# Designing a minibinder for a Bacillota pentapeptide repeat-containing protein

Target sequence: MIIIKSNANHPIEINLDTLEKANLNNMNLHRALLSKANLRGASLIKADLRSAELEGADLSYTNLTEAELMVAYACGANLMFANLIHSKLNGTDLRDANLLNADLTGADVWNANFQRAKLQGAIMRCNRLSEANLKGAFYDDSTEWPDDFDPLERGAQKIG

Starting binder: MSERQKILAAAEDDVNEILRVLEDRFKEVNKFLDEYEEEAKELLAAIRAFQEIRRAIRKLRAQ

Predicted complex (target, then binder):
Amino acid sequence: MIIIKSNANHPIEINLDTLEKANLNNMNLHRALLSKANLRGASLIKADLRSAELEGADLSYTNLTEAELMVAYACGANLMFANLIHSKLNGTDLRDANLLNADLTGADVWNANFQRAKLQGAIMRCNRLSEANLKGAFYDDSTEWPDDFDPLERGAQKIG
Amino acid sequence: MSERQKILAAAEDDVNEILRVLEDRFKEVNKFLDEYEEEAKELLAAIRAFQEIRRAIRKLRAQ
């Protein structure tokens, strides 16, 4: 059994030995304390992760389709190969996050902070990207952008 | 628990209650950003400020 602490002092009990590859779909993880947690390969479809603490968490290969990550604190999180299709990233702190090959198609990134995030290979065909902070983010020729979007004008840095 | 630690724990609890209210409203206004964009910006700024206060309180509590 795994117990996830929350800032609301409502611990979340999960009858699993590990969060890696766990099925956490539709779970209420609002304000969950998951910094540096190993969530690699977990399914978090439609999970409520609003204001969750995810600093340095391993979220690689996760399915975060339609997950709510509004105002979550994901500085330095590893999101490589994560599926973030239609997720809500409004105000999410993704500074220094690893988003290599992540799919953000249809995500809402209004006022999300991608400063210094690694976006190489990411699909950034998301909504409200002009309202996000891309200063110092890294991209390459494989990164996919919305139509008529120039990441260089937004302070992102091309590598390769 | 010392008197200092009790005070800091109570302060953190108060900040968490404020954040709960702001975060719930932030979710609602983000459903209608075209109408509530200015409120959303103010809520986001407030949320970020209180998150910083909470980090400071936690840092003091860890001493």

All structures and outcomes here are computed predictions, untested by experiment.

## Contacts along both helices

What do F to W at position 26 and L to E at position 44 do to the starting binder?

Result: The mutant is predicted to bind much more weakly, and the parent sequence stays. F26, in the first helix, rests against target V71, N90 and W110; L44, in the second, meets target G91 and N111. The mutant cannot be placed reliably. A bulkier ring or a partly buried charge could be responsible.

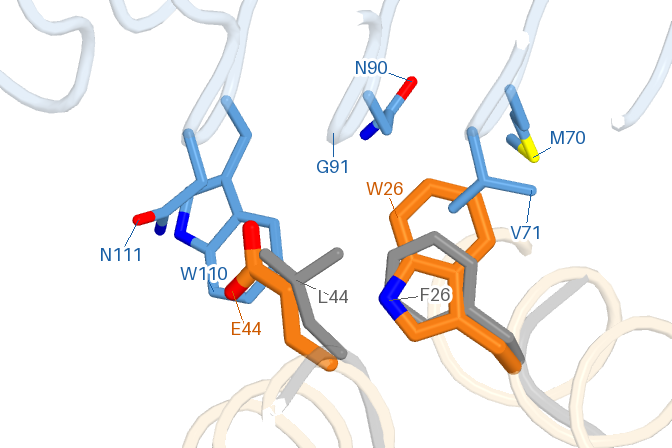
F to W at position 26 and L to E at position 44, overlaid on the earlier pose near target V71, G91 and W110, with old side chains gray, new ones orange and target residues blue. Only one of the repeated predictions is pictured each time, with dashes for its possible hydrogen bonds; the discussion ignores those that don't recur across predictions.

How does R to H at position 58 fare?

Result: Predicted binding is about the same, so the edit is dropped. Near the end of the second helix, R58 hydrogen-bonds to target N7 and forms a salt bridge with target E53. The shorter histidine only grazes that asparagine, suggesting these contacts contribute little.

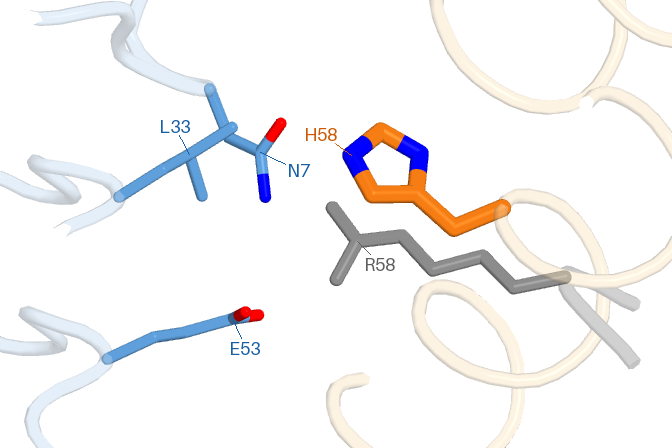
R to H at position 58, with target N7 and E53.

What follows from E to D at position 23 with L to V at position 44?

Result: The model predicts little change, and neither edit is kept. D23 preserves the glutamate's hydrogen bonds to target H30 and S51 and its salt bridge with target R31. V44 still touches target G91 but misses target N111. Shorter side chains of similar chemistry appear tolerable here.

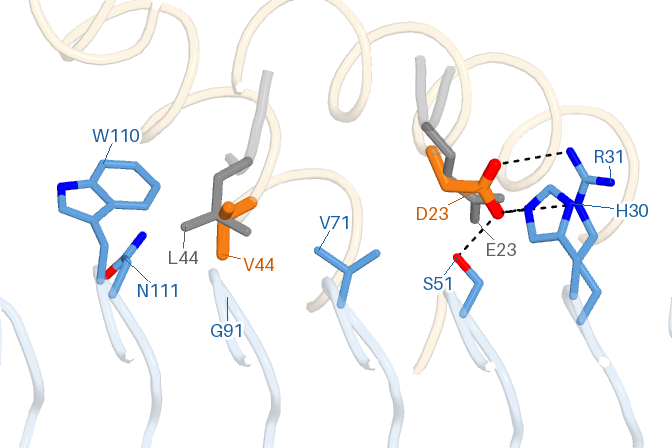
E to D at position 23 and L to V at position 44, with target H30, R31, S51 and G91.

What about E to S at position 23 with K to L at position 41?

Result: Much weaker binding is predicted, so the parent sequence stands. Serine removes the charge that pairs with target R31, while leucine replaces a lysine lying against target W110. With no dependable pose for the mutant, either edit could explain the loss.

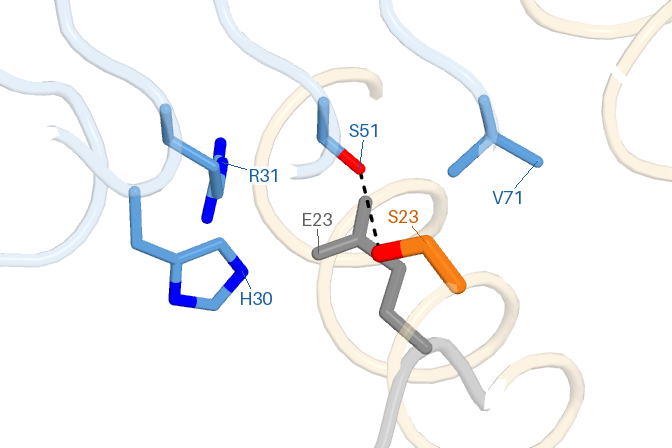
E to S at position 23, with target H30, R31 and S51.

How do N to Q at position 16 and K to M at position 41 affect binding?

Result: This mutant is predicted to bind more weakly and is set aside. In the parent sequence, N16 hydrogen-bonds to the backbone of target N7. The mutant's placement is uncertain. Both mutants lacking K41 lose ground, hinting that its charge suits the aromatic ring of target W110, but neither isolates that edit.

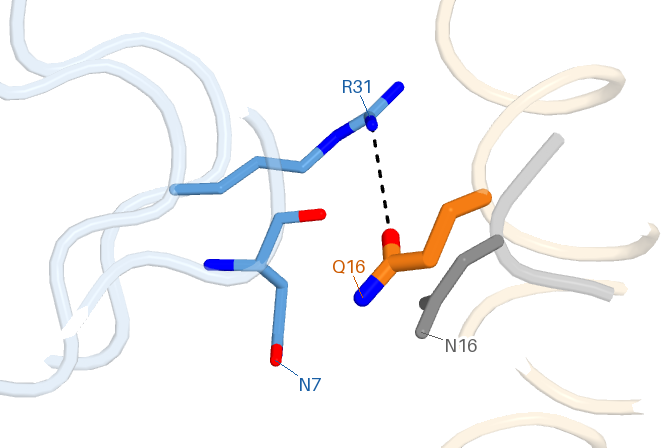
N to Q at position 16, with target N7 and R31.

What happens with L to I at position 19 and R to K at position 58?

Result: The pair is predicted to weaken binding and is discarded. L19, in the first helix, scarcely reaches target R31, and lysine preserves the charge at position 58. No reliable pose emerges, and the original contacts do not explain the decline.

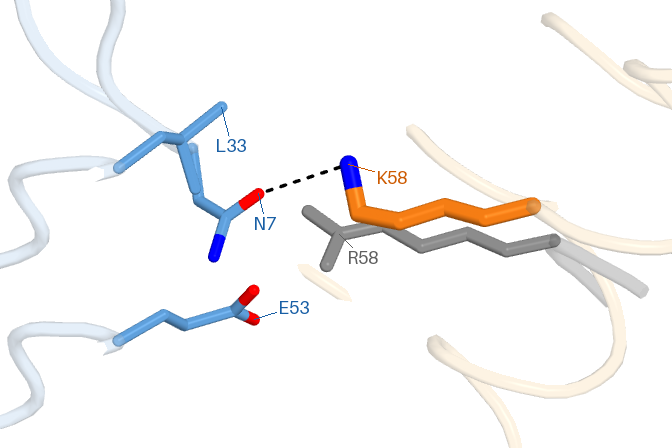
R to K at position 58, with target N7 and E53.

## The target-facing side of the second helix

What does Q to A at position 51 do?

Result: The mutant is predicted to bind much more tightly and becomes the parent sequence. Q51 hydrogen-bonds to the backbone of target V71, whereas A51 sits against target Y73. Binder E23 trades its hydrogen bond to target H30 for one to target Y73, and binder D24 gains a salt bridge with target R31. The small, helix-favoring alanine probably lets the binder settle into a better fit.

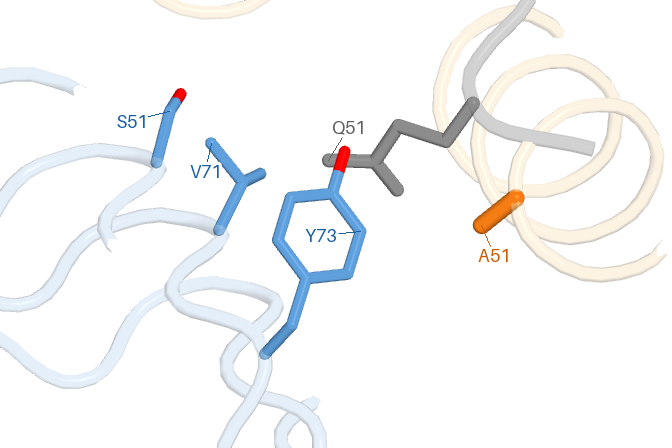
Q to A at position 51, with target V71 and Y73.

How does the new parent sequence respond to E to Y at position 37 and R to L at position 48?

Result: Predicted binding is much weaker, and both edits are dropped. Y37 replaces a possible repulsion from target E131 with a hydrogen bond and also contacts target W110. However, L48 cannot make the arginine's hydrogen bond to the backbone of target N111, and binder D24 loses its salt bridge. Those losses may outweigh the gains.

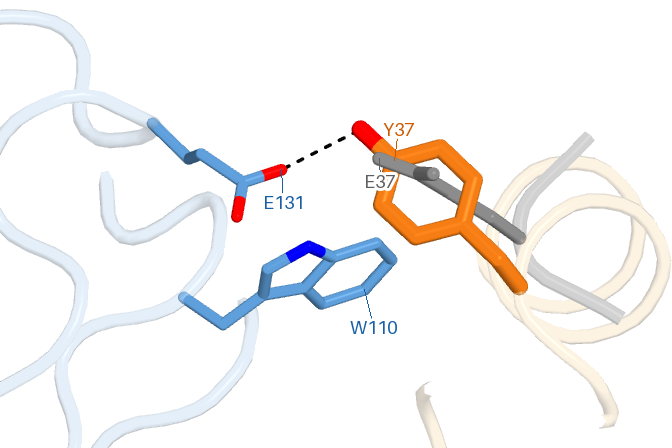
E to Y at position 37, with target W110 and E131.

What comes of L to R at position 33 with R to N at position 58?

Result: The mutant is expected to bind much more weakly and is not kept. R33 retains contact with target W110 and pairs with target D108, but brings positive charge near target R128. N58 loses the salt bridge to target E53, and binder K41 and R48 lose contacts too. Since histidine is tolerated at position 58 in the starting binder, R33 is the likelier cause.

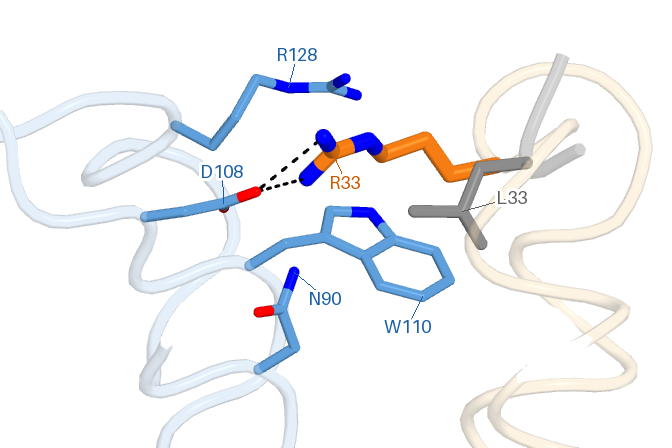
L to R at position 33, with target D108, W110 and R128.

What does R to K at position 58 do on its own?

Result: Predicted binding hardly changes, and R58 stays. Lysine exchanges the salt bridge with target E53 for a hydrogen bond to target N7, while the contacts of binder E23 rearrange. This casts suspicion on I19 in the earlier pair, although the parent sequence has since changed.

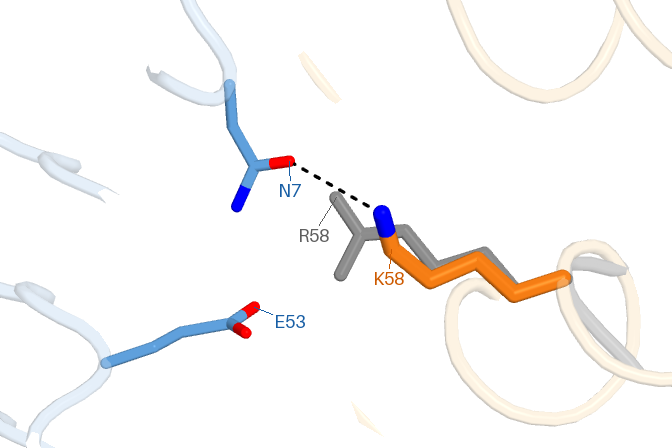
R to K at position 58, with the old binder overlaid on the new pose near target N7 and E53.

## The middle of the first helix

How do R to F at position 20 and N to W at position 30 fare together?

Result: The mutant is predicted to bind more tightly, and both edits carry forward. F20 keeps the backbone hydrogen bond to target R31, adds contact with target N7 and removes a positive charge from beside that arginine. W30 gives up a hydrogen bond to target N90 but extends its packing to target W110. Either or both may help.

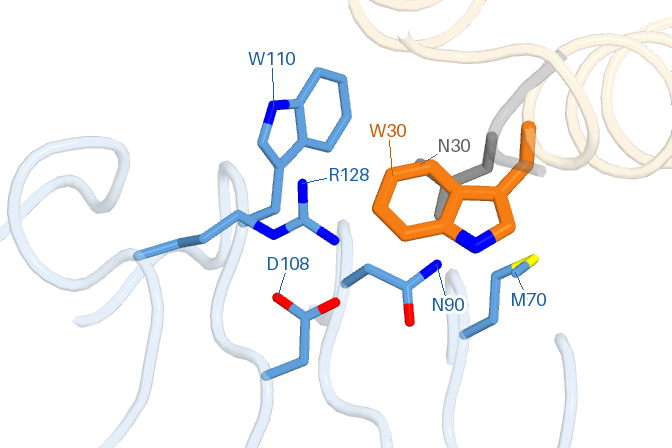
N to W at position 30, with target M70, N90 and W110.

What is the effect of K to D at position 27 with W to I at position 30?

Result: Tighter binding is predicted, making this the parent sequence. K27 hydrogen-bonds to target H30 and S51 but lies near the positive target R31. D27 instead forms a salt bridge with target R50. I30 leaves target M70 while still meeting target N90 and W110. Better charge matching is a plausible reason, though the edits are not separated.

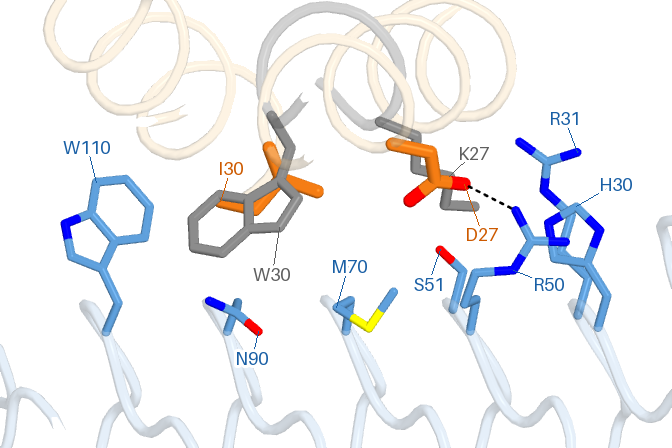
K to D at position 27 and W to I at position 30, with target R31, R50, N90 and W110.

## Around target W110 and the interface edges

What do L to H at position 44 and R to K at position 55 do?

Result: This mutant is predicted to bind more weakly, so neither edit stays. H44 adds hydrogen bonds to target N111 and the backbone of target G91, but binder R48 loses its own bond to target N111. K55 gives up the salt bridge with target E55. The new bonds may not repay the cost of taking a polar ring out of water.

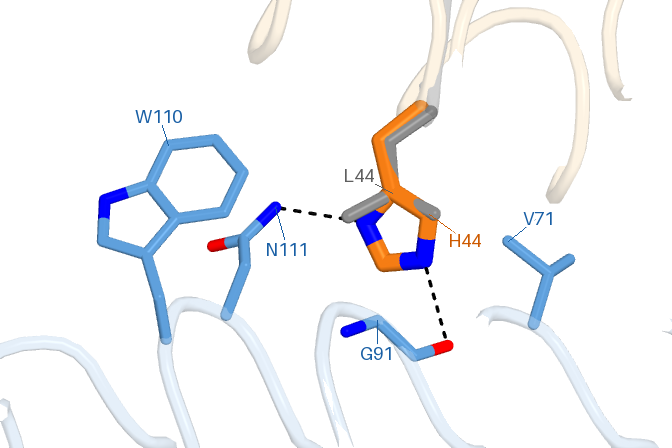
L to H at position 44, with target G91, W110 and N111.

How does E to N at position 37 compare?

Result: Binding is predicted to be much the same, and E37 remains. Asparagine removes the negative charge near target E131 but also most of the contact with target W110. The effects may cancel, or both may be small.

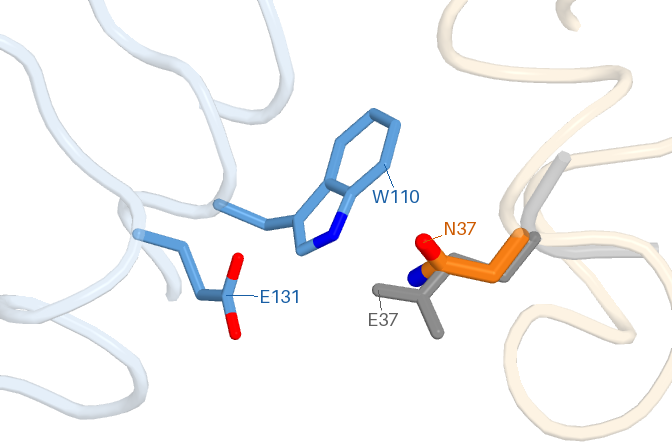
E to N at position 37, with target W110 and E131.

What about L to I at position 33?

Result: No appreciable change is predicted, and the parent sequence keeps L33. Both side chains rest on target W110, so this spot seems to accept either shape of aliphatic residue.

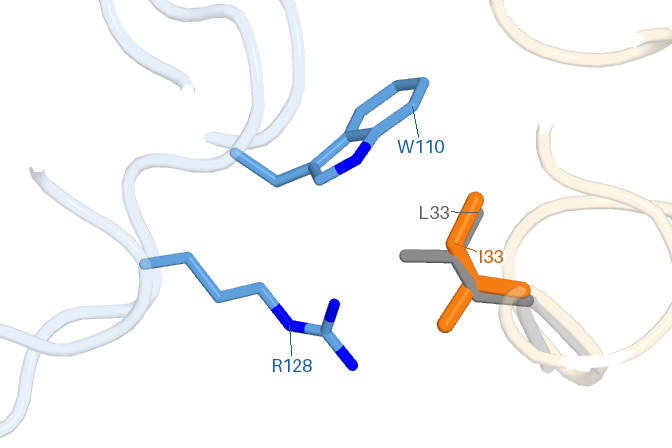
L to I at position 33, with target W110 and R128.

What happens with L to H at position 19?

Result: The edit is predicted to weaken binding and is dropped. Leucine only brushes target R31 and Y73, while histidine hydrogen-bonds to that tyrosine. Elsewhere, binder I47 loses contact with target V71. Leucine may support the binder's own helices, a role that would also fit the earlier isoleucine mutant.

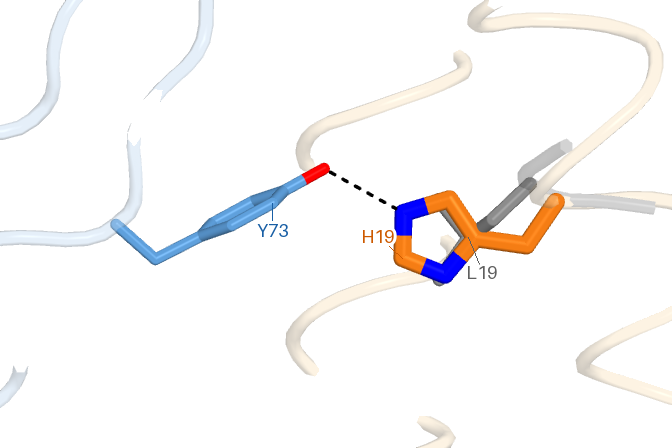
L to H at position 19, with target Y73.

What follows from F to R at position 20 with D to K at position 27?

Result: The model predicts much weaker binding, and the parent sequence is retained. These reversions restore positive charges beside target R31 and R50. R20 loses the contact with target N7, and K27 loses the salt bridge with target R50 despite recovering hydrogen bonds. Because I30 is still present, the result supports the value of F20 and D27 as a pair.

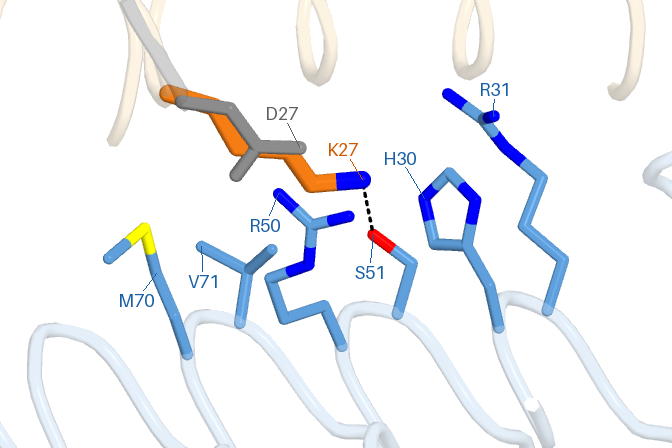
D to K at position 27, with target H30, R31, R50 and S51.

How do N to S at position 16 and R to K at position 55 fare?

Result: Predicted binding is essentially unchanged, and neither edit is adopted. N16 only skims target N7 in this parent sequence, and neither S16 nor K55 makes a lasting contact. The salt bridge with target E55 appears dispensable, which points to H44 as the likelier problem in the earlier mutant containing K55.

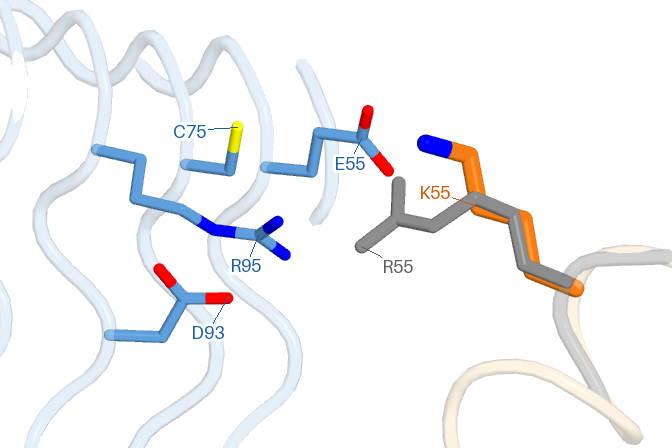
R to K at position 55, with target E55 and R95.

## What the target wants

The best design carries R to F at position 20, K to D at position 27, N to I at position 30 and Q to A at position 51. It has a confidently modelled interface and is predicted to bind much more tightly than the starting binder.

Final binder: MSERQKILAAAEDDVNEILFVLEDRFDEVIKFLDEYEEEAKELLAAIRAFAEIRRAIRKLRAQ

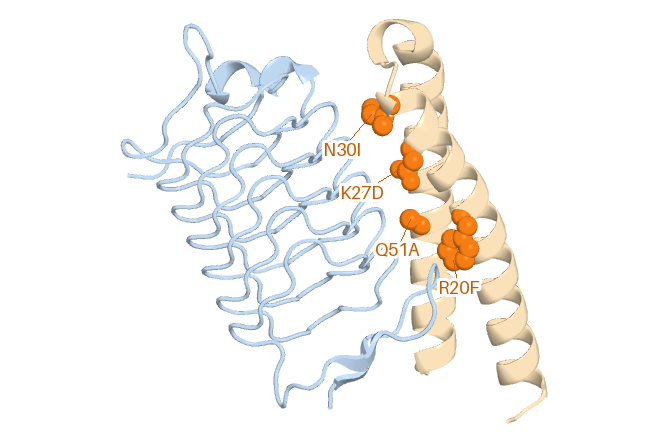
The final complex, with the target pale blue, the binder pale orange and side chains that differ from the start as orange spheres.

The predictions favor a small side chain at binder position 51, against target Y73; alanine there is the only gain traced to a single edit. Facing target R31 and R50, they favor acidic residues at binder positions 23, 24 and 27, with phenylalanine at 20.

Around target W110, the favored design places hydrophobic F26, I30, L33 and A40 alongside K41. Binder L44 covers target G91 and N111, I47 meets target V71, and R48 bonds to the backbone of target N111. Leucine is also preferred at binder position 19, while positions 16, 37, 55 and 58 tolerate some substitutions.

On the evidence of paired edits, the predictions disfavor positive charge near the target's arginines, polar residues at binder position 44, and replacing binder K41 or R48. An added hydrogen bond is not enough on its own, since several mutants gain one and are still predicted to bind more weakly.